# Shaping a minibinder against an oyster poly(ADP-ribose) polymerase

The target is TCDD-inducible poly [ADP-ribose] polymerase from oysters (Ostreidae), possibly a single domain of it, and the binder is a helical protein of 76 residues. All structures and binding effects described here are model predictions, and experiments could tell a different story.

Target sequence: MNNFYDSGRLSEKAKAAKFQTTQRGVMIPSDWVKMDRGEPYKRVLLSSDGGNGMMEKEYQMVAEKFKKTLGQAKILQIERVQNPYYWECYQLKKLRLEQQYGGSGCSNEKELFHGTLPTYVDVICKDNLDFRLAGERVGTLFGKGTYFAIDAKYSDLYSQVDKEKNKFMFLVKVLCGKCALGDTKYSRPPPVDPKNPTSELYDCCVDNVDNPRVFCVFDRNQYYPQYLIKYK

Starting binder: MTPEELEAVMRGMPMVPDSAVEALRRGDAEAFIAALLRFFGGSTEKVRKFLELNMERNPKFPPEAYRKLLEILDRS

This is the structural model for those sequences.
């Protein structure tokens, strides 16, 4: 049973643990560092050398996923992004998709990469990814949205160096939902039934429906930039 | 390159910049490579790797279209 989704009430497990919640009562992950009142976001450095065992495991999970296709890159640091407002937005959207598609686990949630300019890192942590700000640098072949990739090596093409030759990439939680083949004309996902434009829409557009590797998402509540990787 | 060849190349190359999409719609391979170069900060290495990765991911990528795009890149 999921602590947070049982009829919108706190579960007995959540009550006993005395966990943190957002202002609207959405559960904050138990591994988050406590935030000051009014702090809009926090970048939390993850330990890589024999520190906190949970942070070490968290670091290694992110690093392993990144190095799977970009093993030659040197990771300088990994940070967790803690943004309670956008976490709440994401969790509410996830709940809606799960209700729509028949229950827990039905949101097609993935962890996907997003390469970016160093000058955008702070605004992304604070305000989430916004294709309207960086959309002219990201292609529109599969629609006018925010683009994510399974492979770090592909997202690395879209990362640029800062003055110190460092690069930045986000590992992003993405609610992919039902995926459609993308089209340059899309400013929103297409209807599932093309003969009924007021019907249910797809949730995401992809490069290949059978083996998707690149995802275009139009709803800012469908993604949460969870980790920031600084590398060379 | 024919418009059909450019469309096939476009379908095999997700995540292109808007100006590159516009060049492909015109059938202009020179403008396409120029747009990719501007997008990747002038890096011929990044443009070559972009083409290489997209050809690897699309086994139906037209070989002559790929060769022509590389020739244009090498002249740039």
């Amino acid at each position: 049973m999921n602590n947070f989704y049982d009829s919108g009430r706190l579960s007995e497990k959540a009550k006993a643990a005395k966990f943190q919640t957002t202002q609207r009562g959405v559960m904050i992950p138990s591994d988050w560092v406590k935030m000051d009142r009014g702090e809009p976001y926090k970048r939390v450095l993850l330990s890589s050398d024999g520190g906190n065992g949970m942070m070490e495991k968290e670091y290694q999970m992110v690093a392993e996923k990144f190095k799977k296709t970009l093993g030659q890159a040197k990771i300088l640091q990994i940070e967790r992004v803690q943004n309670p407002y956008y976490w709440e937005c994401y969790q509410l959207k996830k709940l809606r998709l799960e209700q729509q598609y028949g229950g827990s686990g039905c949101s097609n949630e993935k962890e996907l990469f997003h390469g970016t300019l160093p000058t955008y890192v702070d605004v992304i942590c604070k305000d989430n990814l916004d294709f309207r700000l960086a959309g002219e640098r990201v292609g529109t072949l599969f629609g006018k949205g925010t683009y994510f990739a399974i492979d770090a090596k592909y997202s690395d093409l879209y990362s640029q160096v800062d003055k110190e030759k460092n690069k930045f990439m986000f590992l992003v939680k993405v609610l992919c939902g039902k995926c459609a083949l993308g089209d340059t004309k899309y400013s929103r996902p297409p209807p599932v039934d093309p003969k009924n434009p007021t019907s249910e829409l797809y949730d995401c557009c992809v490069d290949n429906v059978d083996n998707p590797r690149v995802f275009c998402v139009f709803d800012r509540n469908q993604y949460y930039p969870q980790y920031l990787i600084k590398y060379k | 390159m024919t418009p059909e060849e450019l469309e096939a190349v476009m379908r095999g190359m997700p995540m292109v910049p808007d100006s590159a999409v516009e060049a492909l719609r015109r059938g202009d391979a020179e403008a396409f490579i120029a747009a990719l170069l501007r997008f990747f900060g002038g890096s011929t290495e990044k443009v070559r790797k972009f083409l290489e990765l997209n050809m690897e991911r699309n086994p139906k990528f037209p070989p002559e279209a790929y060769r022509k795009l590389l020739e244009i890149l090498d002249r740039s």

The binder begins with two main areas of contact. Its first loop lies beside the target's Gly139 to Phe142 loop, with Pro14 and Met15 reaching toward target tyrosines. Its third and fourth helices rest on the target helix bearing Tyr154, Leu157 and Tyr158, while binder Arg57 forms a salt bridge with target Asp207. Each trial makes replacements in the best design so far and is compared with it.

## Trial 1: positions 10, 14 and 46

Lysine in place of Met10, leucine in place of Pro14 and arginine in place of Lys46 are predicted to be harmless, with no real gain. Lys10 only grazes target Leu141, and Leu14 keeps most of proline's packing but loses target Phe142. Arg46 adds a hydrogen bond to the backbone of target Leu157, yet sits near the like charge of target Lys167. Gains and losses may cancel, and the starting design stays.

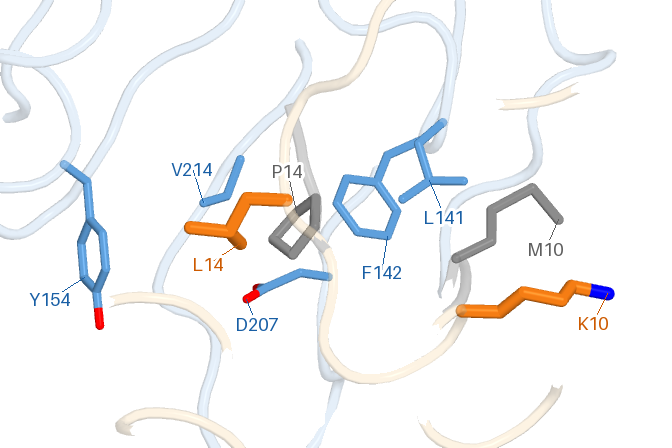
Leucine at 14 and lysine at 10 with target Leu141, Phe142, Tyr154, Asp207 and Val214; close-ups show old side chains in gray, new ones in orange and target residues in blue. Dashes in these pictures mark polar contacts in a single prediction; the text follows the consensus of the predictions, so the two can differ.

## Trial 2: positions 14, 15 and 40

With tyrosine in place of Pro14, tryptophan in place of Met15 and aspartate in place of Phe40, the design scores below the start. It has no reliable pose to inspect. The large rings may crowd the loop, and aspartate is a poor substitute for a ring that lay against target Leu157. None is kept.

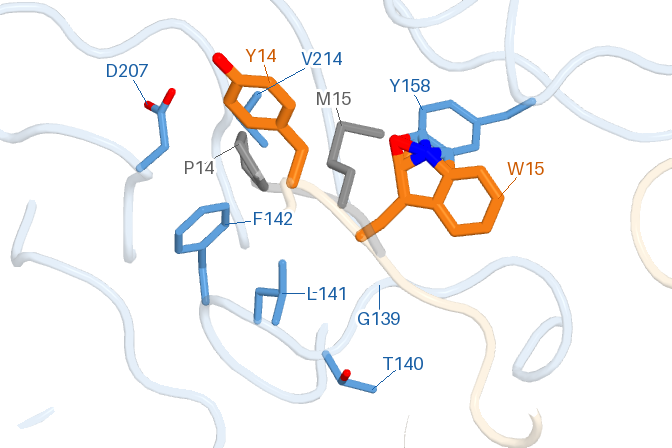
Tyrosine at 14 and tryptophan at 15 near target Leu141, Phe142, Tyr158 and Val214.

## Trial 3: positions 14 and 57

Glycine in place of Pro14, together with tryptophan in place of Arg57, is computed to be favorable. Gly14 gives up proline's packing and only brushes the target. Trp57 trades the salt bridge for packing against target Tyr154, Arg213 and Val214. Its broad ring may take over surface that proline covered, while glycine lets the loop bend more freely. Their shares cannot be separated, and both are carried forward.

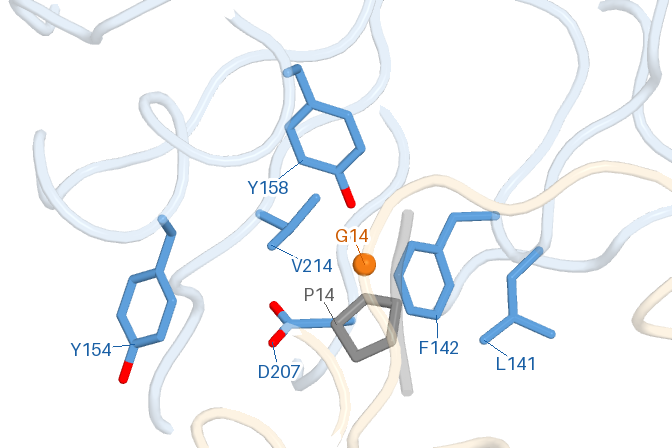
Glycine at 14 with target Leu141, Phe142, Tyr154, Tyr158, Asp207 and Val214.

## Trial 4: positions 17, 18 and 40

Alanine in place of Pro17, glutamate in place of Asp18 and lysine in place of Phe40 are predicted to be very harmful. No dependable pose emerges. Asp18 had bonded to the backbone of target Gly139, and Phe40 had covered target Leu157 and Tyr158. Putting a charge on that hydrophobic patch is a plausible cause, though losing proline's rigidity could also matter. The set is dropped.

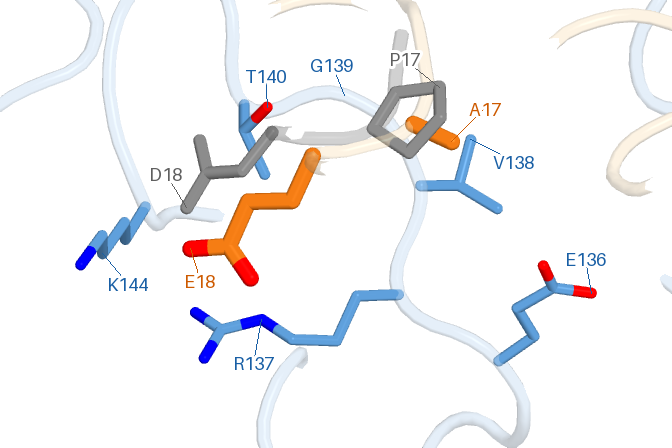
Glutamate at 18 and alanine at 17 beside target Glu136 to Thr140 and Lys144.

## Trial 5: position 13

Leucine in place of Met13 is predicted to be neutral. Both hydrophobic side chains lie against target Leu141, and a new hydrogen bond from the backbone of binder Trp57 to target Arg213 brings no evident benefit. Methionine stays.

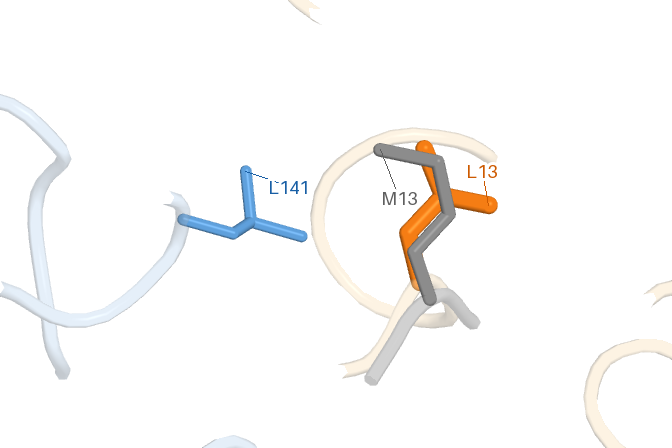
Leucine at 13 beside target Leu141.

## Trial 6: positions 6, 15 and 16

Isoleucine in place of each of Leu6, Met15 and Val16 is predicted to strengthen binding. Position 6 makes no lasting target contact either way. Ile15 retains methionine's packing on target Tyr147 and Tyr158, reaches Val214, and adds a hydrogen bond from its backbone to Tyr154. Where valine had only skimmed the target, Ile16 packs against Leu141 and pairs backbones with Thr140. Beta-branched residues favor an extended chain, which may help align these bonds. All three are kept.

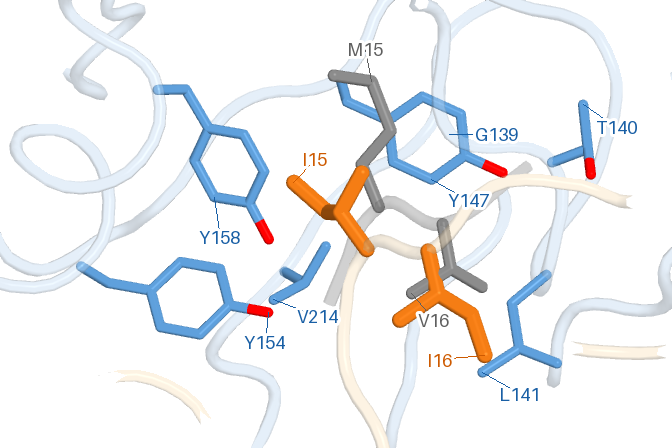
Isoleucines at 15 and 16 with target Thr140, Leu141, Tyr147, Tyr154, Tyr158 and Val214.

## Trial 7: positions 14 and 39

A design with alanine in place of Gly14 and tryptophan in place of Phe39 scores far below the best design so far. Its pose is uncertain. Alanine may restrict a bend that glycine allows, or tryptophan may be too large where phenylalanine met target Arg137 and Tyr158. Neither is adopted.

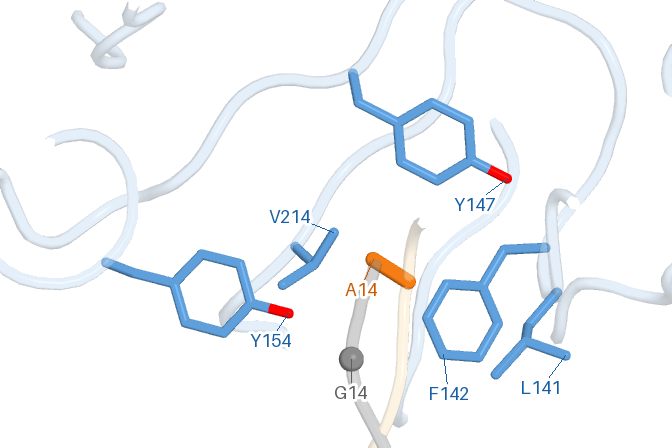
Alanine at 14 near target Leu141, Phe142, Tyr147, Tyr154 and Val214.

## Trial 8: positions 13, 50 and 54

Threonine in place of Met13, tryptophan in place of Phe50 and isoleucine in place of Asn54 are computed to be unfavorable. Thr13 packs on target Leu141, Trp50 meets target Leu157 as phenylalanine did, and Ile54 loses a faint touch on target Tyr154. These modest shifts do not explain the decline, and the replacements are discarded.

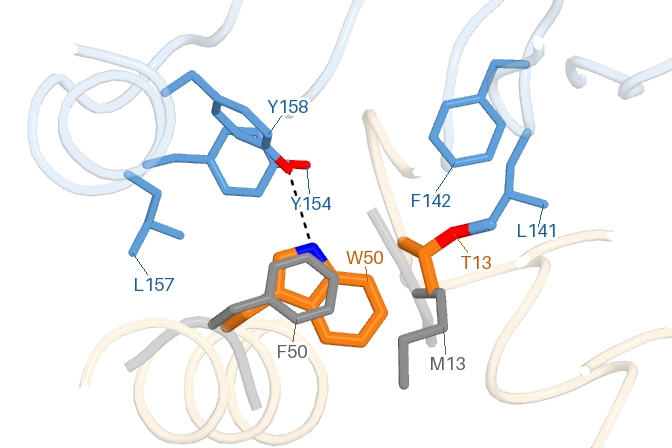
Threonine at 13 and tryptophan at 50 with target Leu141, Phe142, Tyr154, Leu157 and Tyr158.

## Trial 9: positions 10, 18 and 39

The combination of glutamate in place of Met10, lysine in place of Asp18 and leucine in place of Phe39 is predicted to be helpful. Glu10 still rests on target Leu141, and Lys18 bonds to target Thr140 through its backbone, replacing aspartate's side-chain bond. Leu39 keeps target Tyr158 but leaves Arg137. Binder Phe50 and Asn54 now engage target Tyr154, so the smaller leucine may let the helices settle differently. All three go forward, with the credit unassigned.

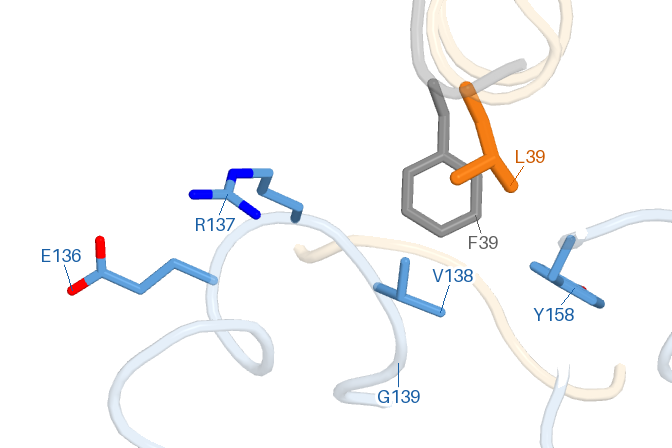
Leucine at 39 with target Glu136 to Gly139 and Tyr158.

## Trial 10: position 50

Leucine in place of Phe50 scores above the best design so far and is retained. It covers the same target residues, Tyr154 and Leu157, but contacts shift elsewhere. The backbone of binder Gly14 bonds to target Tyr154, binder Ile16 pairs backbones with target Val138, and binder Leu39 moves from target Tyr158 to Val138. Less bulk at 50 seems to let the loop seat more closely.

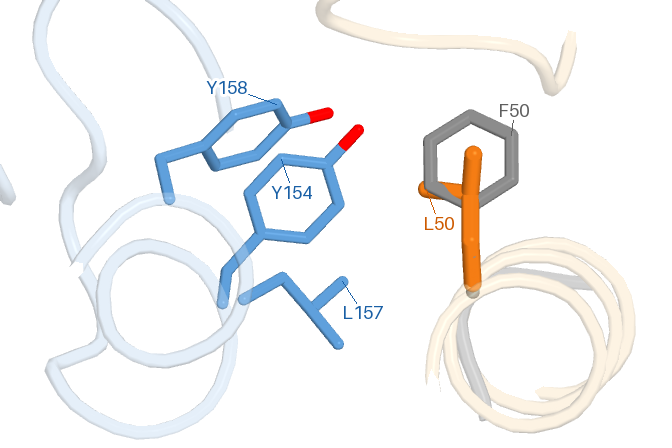
Leucine at 50 with target Tyr154, Leu157 and Tyr158.

## Trial 11: positions 49, 64 and 68

Threonine in place of Lys49, serine in place of Glu64 and glutamate in place of Lys68 are predicted to weaken binding greatly. Thr49 still touches target Leu157, and the other two positions lie off the interface. The losses appear at a distance: binder Ile15 and Ile16 let go of target Val138, and binder Gly12 loses its bond to target Arg213. The set is rejected.

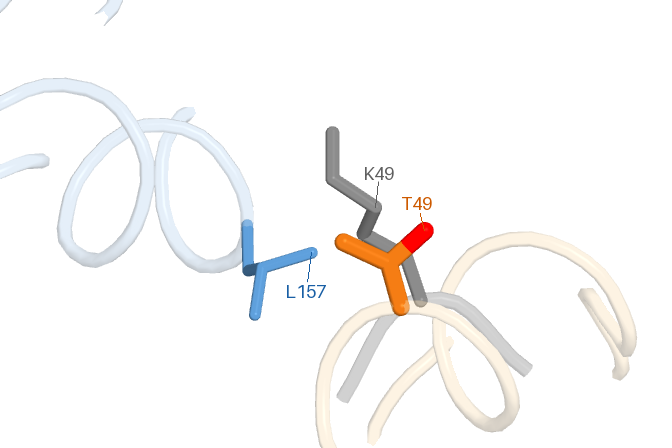
Threonine at 49 beside target Leu157.

## Trial 12: positions 44 and 65

Lysine in place of Thr44 and leucine in place of Ala65 are computed to be strongly unfavorable. Neither position contacts the target steadily, before or after, yet binder Ile15, Ile16 and Leu39 all lose target Val138. An indirect effect through the binder's own fold is possible. Both are left behind.

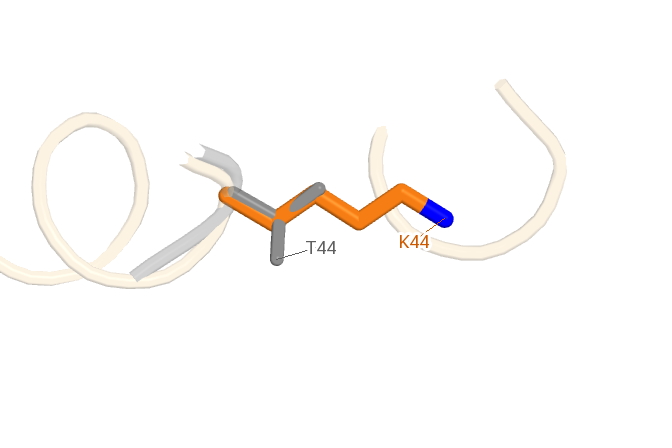
Lysine at 44, with no target residue close enough to be drawn.

## Trial 13: positions 9, 13 and 49

With isoleucine in place of Val9, leucine in place of Met13 and threonine in place of Lys49, the design scores far below the best design so far. Position 9 stays off the interface, the backbone of Leu13 bonds to target Tyr154, and Thr49 adds packing on target Lys153. However, binder Ile16 exchanges its backbone pairing with target Val138 and Thr140 for Gly139, suggesting that the loop slips out of register. Nothing is kept.

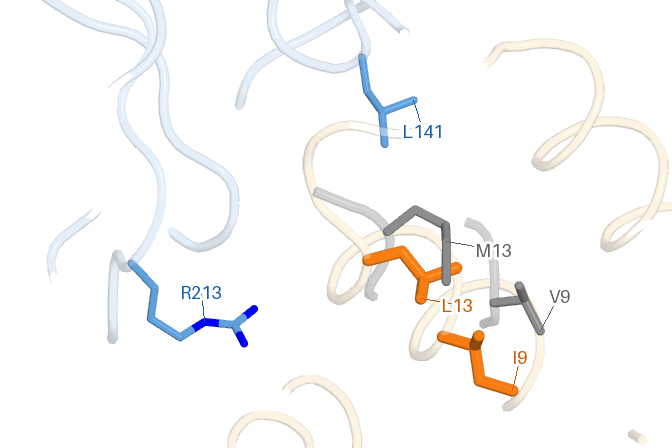
Leucine at 13 and isoleucine at 9 with target Leu141 and Arg213.

## Trial 14: positions 13, 15 and 16

Glutamine in place of Met13 and valine in place of both Ile15 and Ile16 are predicted to be very harmful. The pose shifts, and Gln13 makes only glancing contact. Val15 keeps target Val138 but loses the tyrosines and Val214, while Val16 pairs with target Gly139 instead of Val138 and Thr140. Valine is also beta-branched, so isoleucine's extra carbon may be needed to fill the site. The isoleucines and Met13 remain.

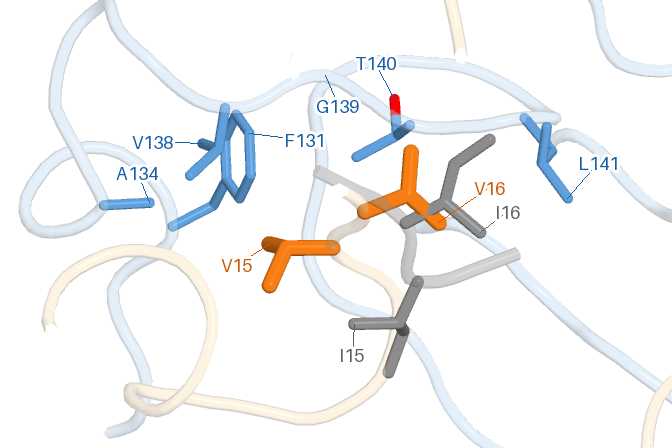
Valines at 15 and 16 near target Val138 to Leu141, with the old binder laid onto the new pose.

## Trial 15: position 49

On its own, threonine in place of Lys49 is predicted to weaken binding sharply. Contact with target Leu157 persists, but binder Ile16 and Leu39 lose target Val138, and binder Trp57 loses target Asp207. The local contact does not explain this, although threonine is shorter and suits a helix less well than lysine. This replacement alone could account for trials 11 and 13. Lysine stays.

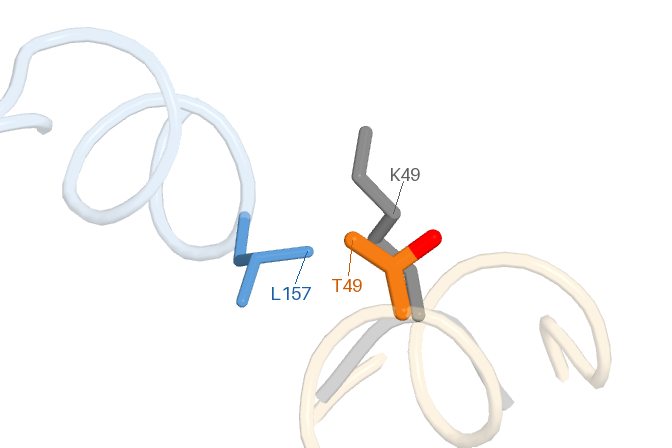
Threonine at 49 next to target Leu157.

## Trial 16: positions 13, 49 and 70

Leucine in place of Met13, threonine in place of Lys49 and methionine in place of Leu70 are computed to be highly unfavorable. Leu13 and Thr49 make the same contacts as in trial 13, and position 70 is off the interface. Binder Gly14 loses its bond to target Tyr154, and binder Ile15 leaves target Val214. Thr49 is again the likely cause, and the set is not adopted.

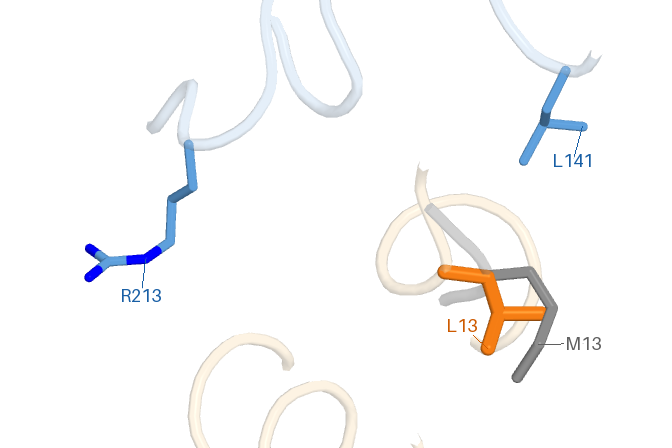
Leucine at 13 with target Leu141 and Arg213.

## The final design

The best design overall comes from trial 10. It carries the replacements of trials 3, 6, 9 and 10, scores far above the start, and has a confidently predicted interface.

Final binder: MTPEEIEAVERGMGIIPKSAVEALRRGDAEAFIAALLRLFGGSTEKVRKLLELNMEWNPKFPPEAYRKLLEILDRS

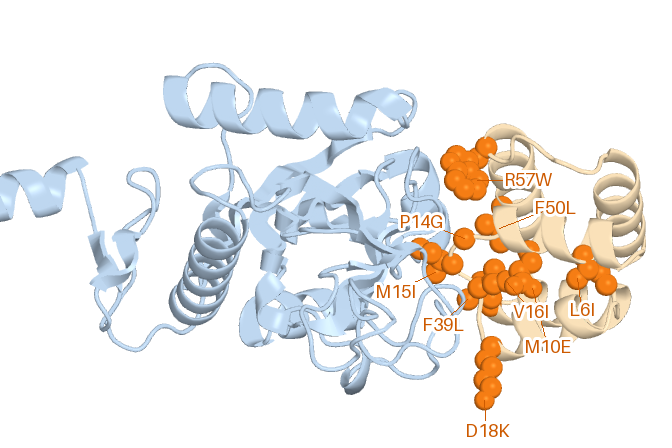
The final complex, with the target in pale blue, the binder in pale orange and side chains that differ from the start as orange spheres.

## What the target wants from a binder

The predictions favor a binder loop with glycine at 14 and isoleucines at 15 and 16. Ile15 fills the site lined by target Val138, Tyr147, Tyr154, Tyr158 and Val214, while Ile16 covers target Leu141 and pairs backbones with Val138 and Thr140.

On the binder's helices, they favor medium-sized leucines at 39 and 50, phenylalanine at 40 over target Leu157 and Tyr158, and lysine at 49. A broad tryptophan at 57 suits target Asp207, Asn208 and Arg213, and the original salt bridge appears dispensable.

The clearest thing to avoid is threonine at 49. Tested only in combinations, and so less certainly at fault, are large rings at 14 and 15, alanine at 14, valine at 15, tryptophan at 39 or 50, and a charge at 40. Even replacements away from the interface can disturb the predicted seating of the loop.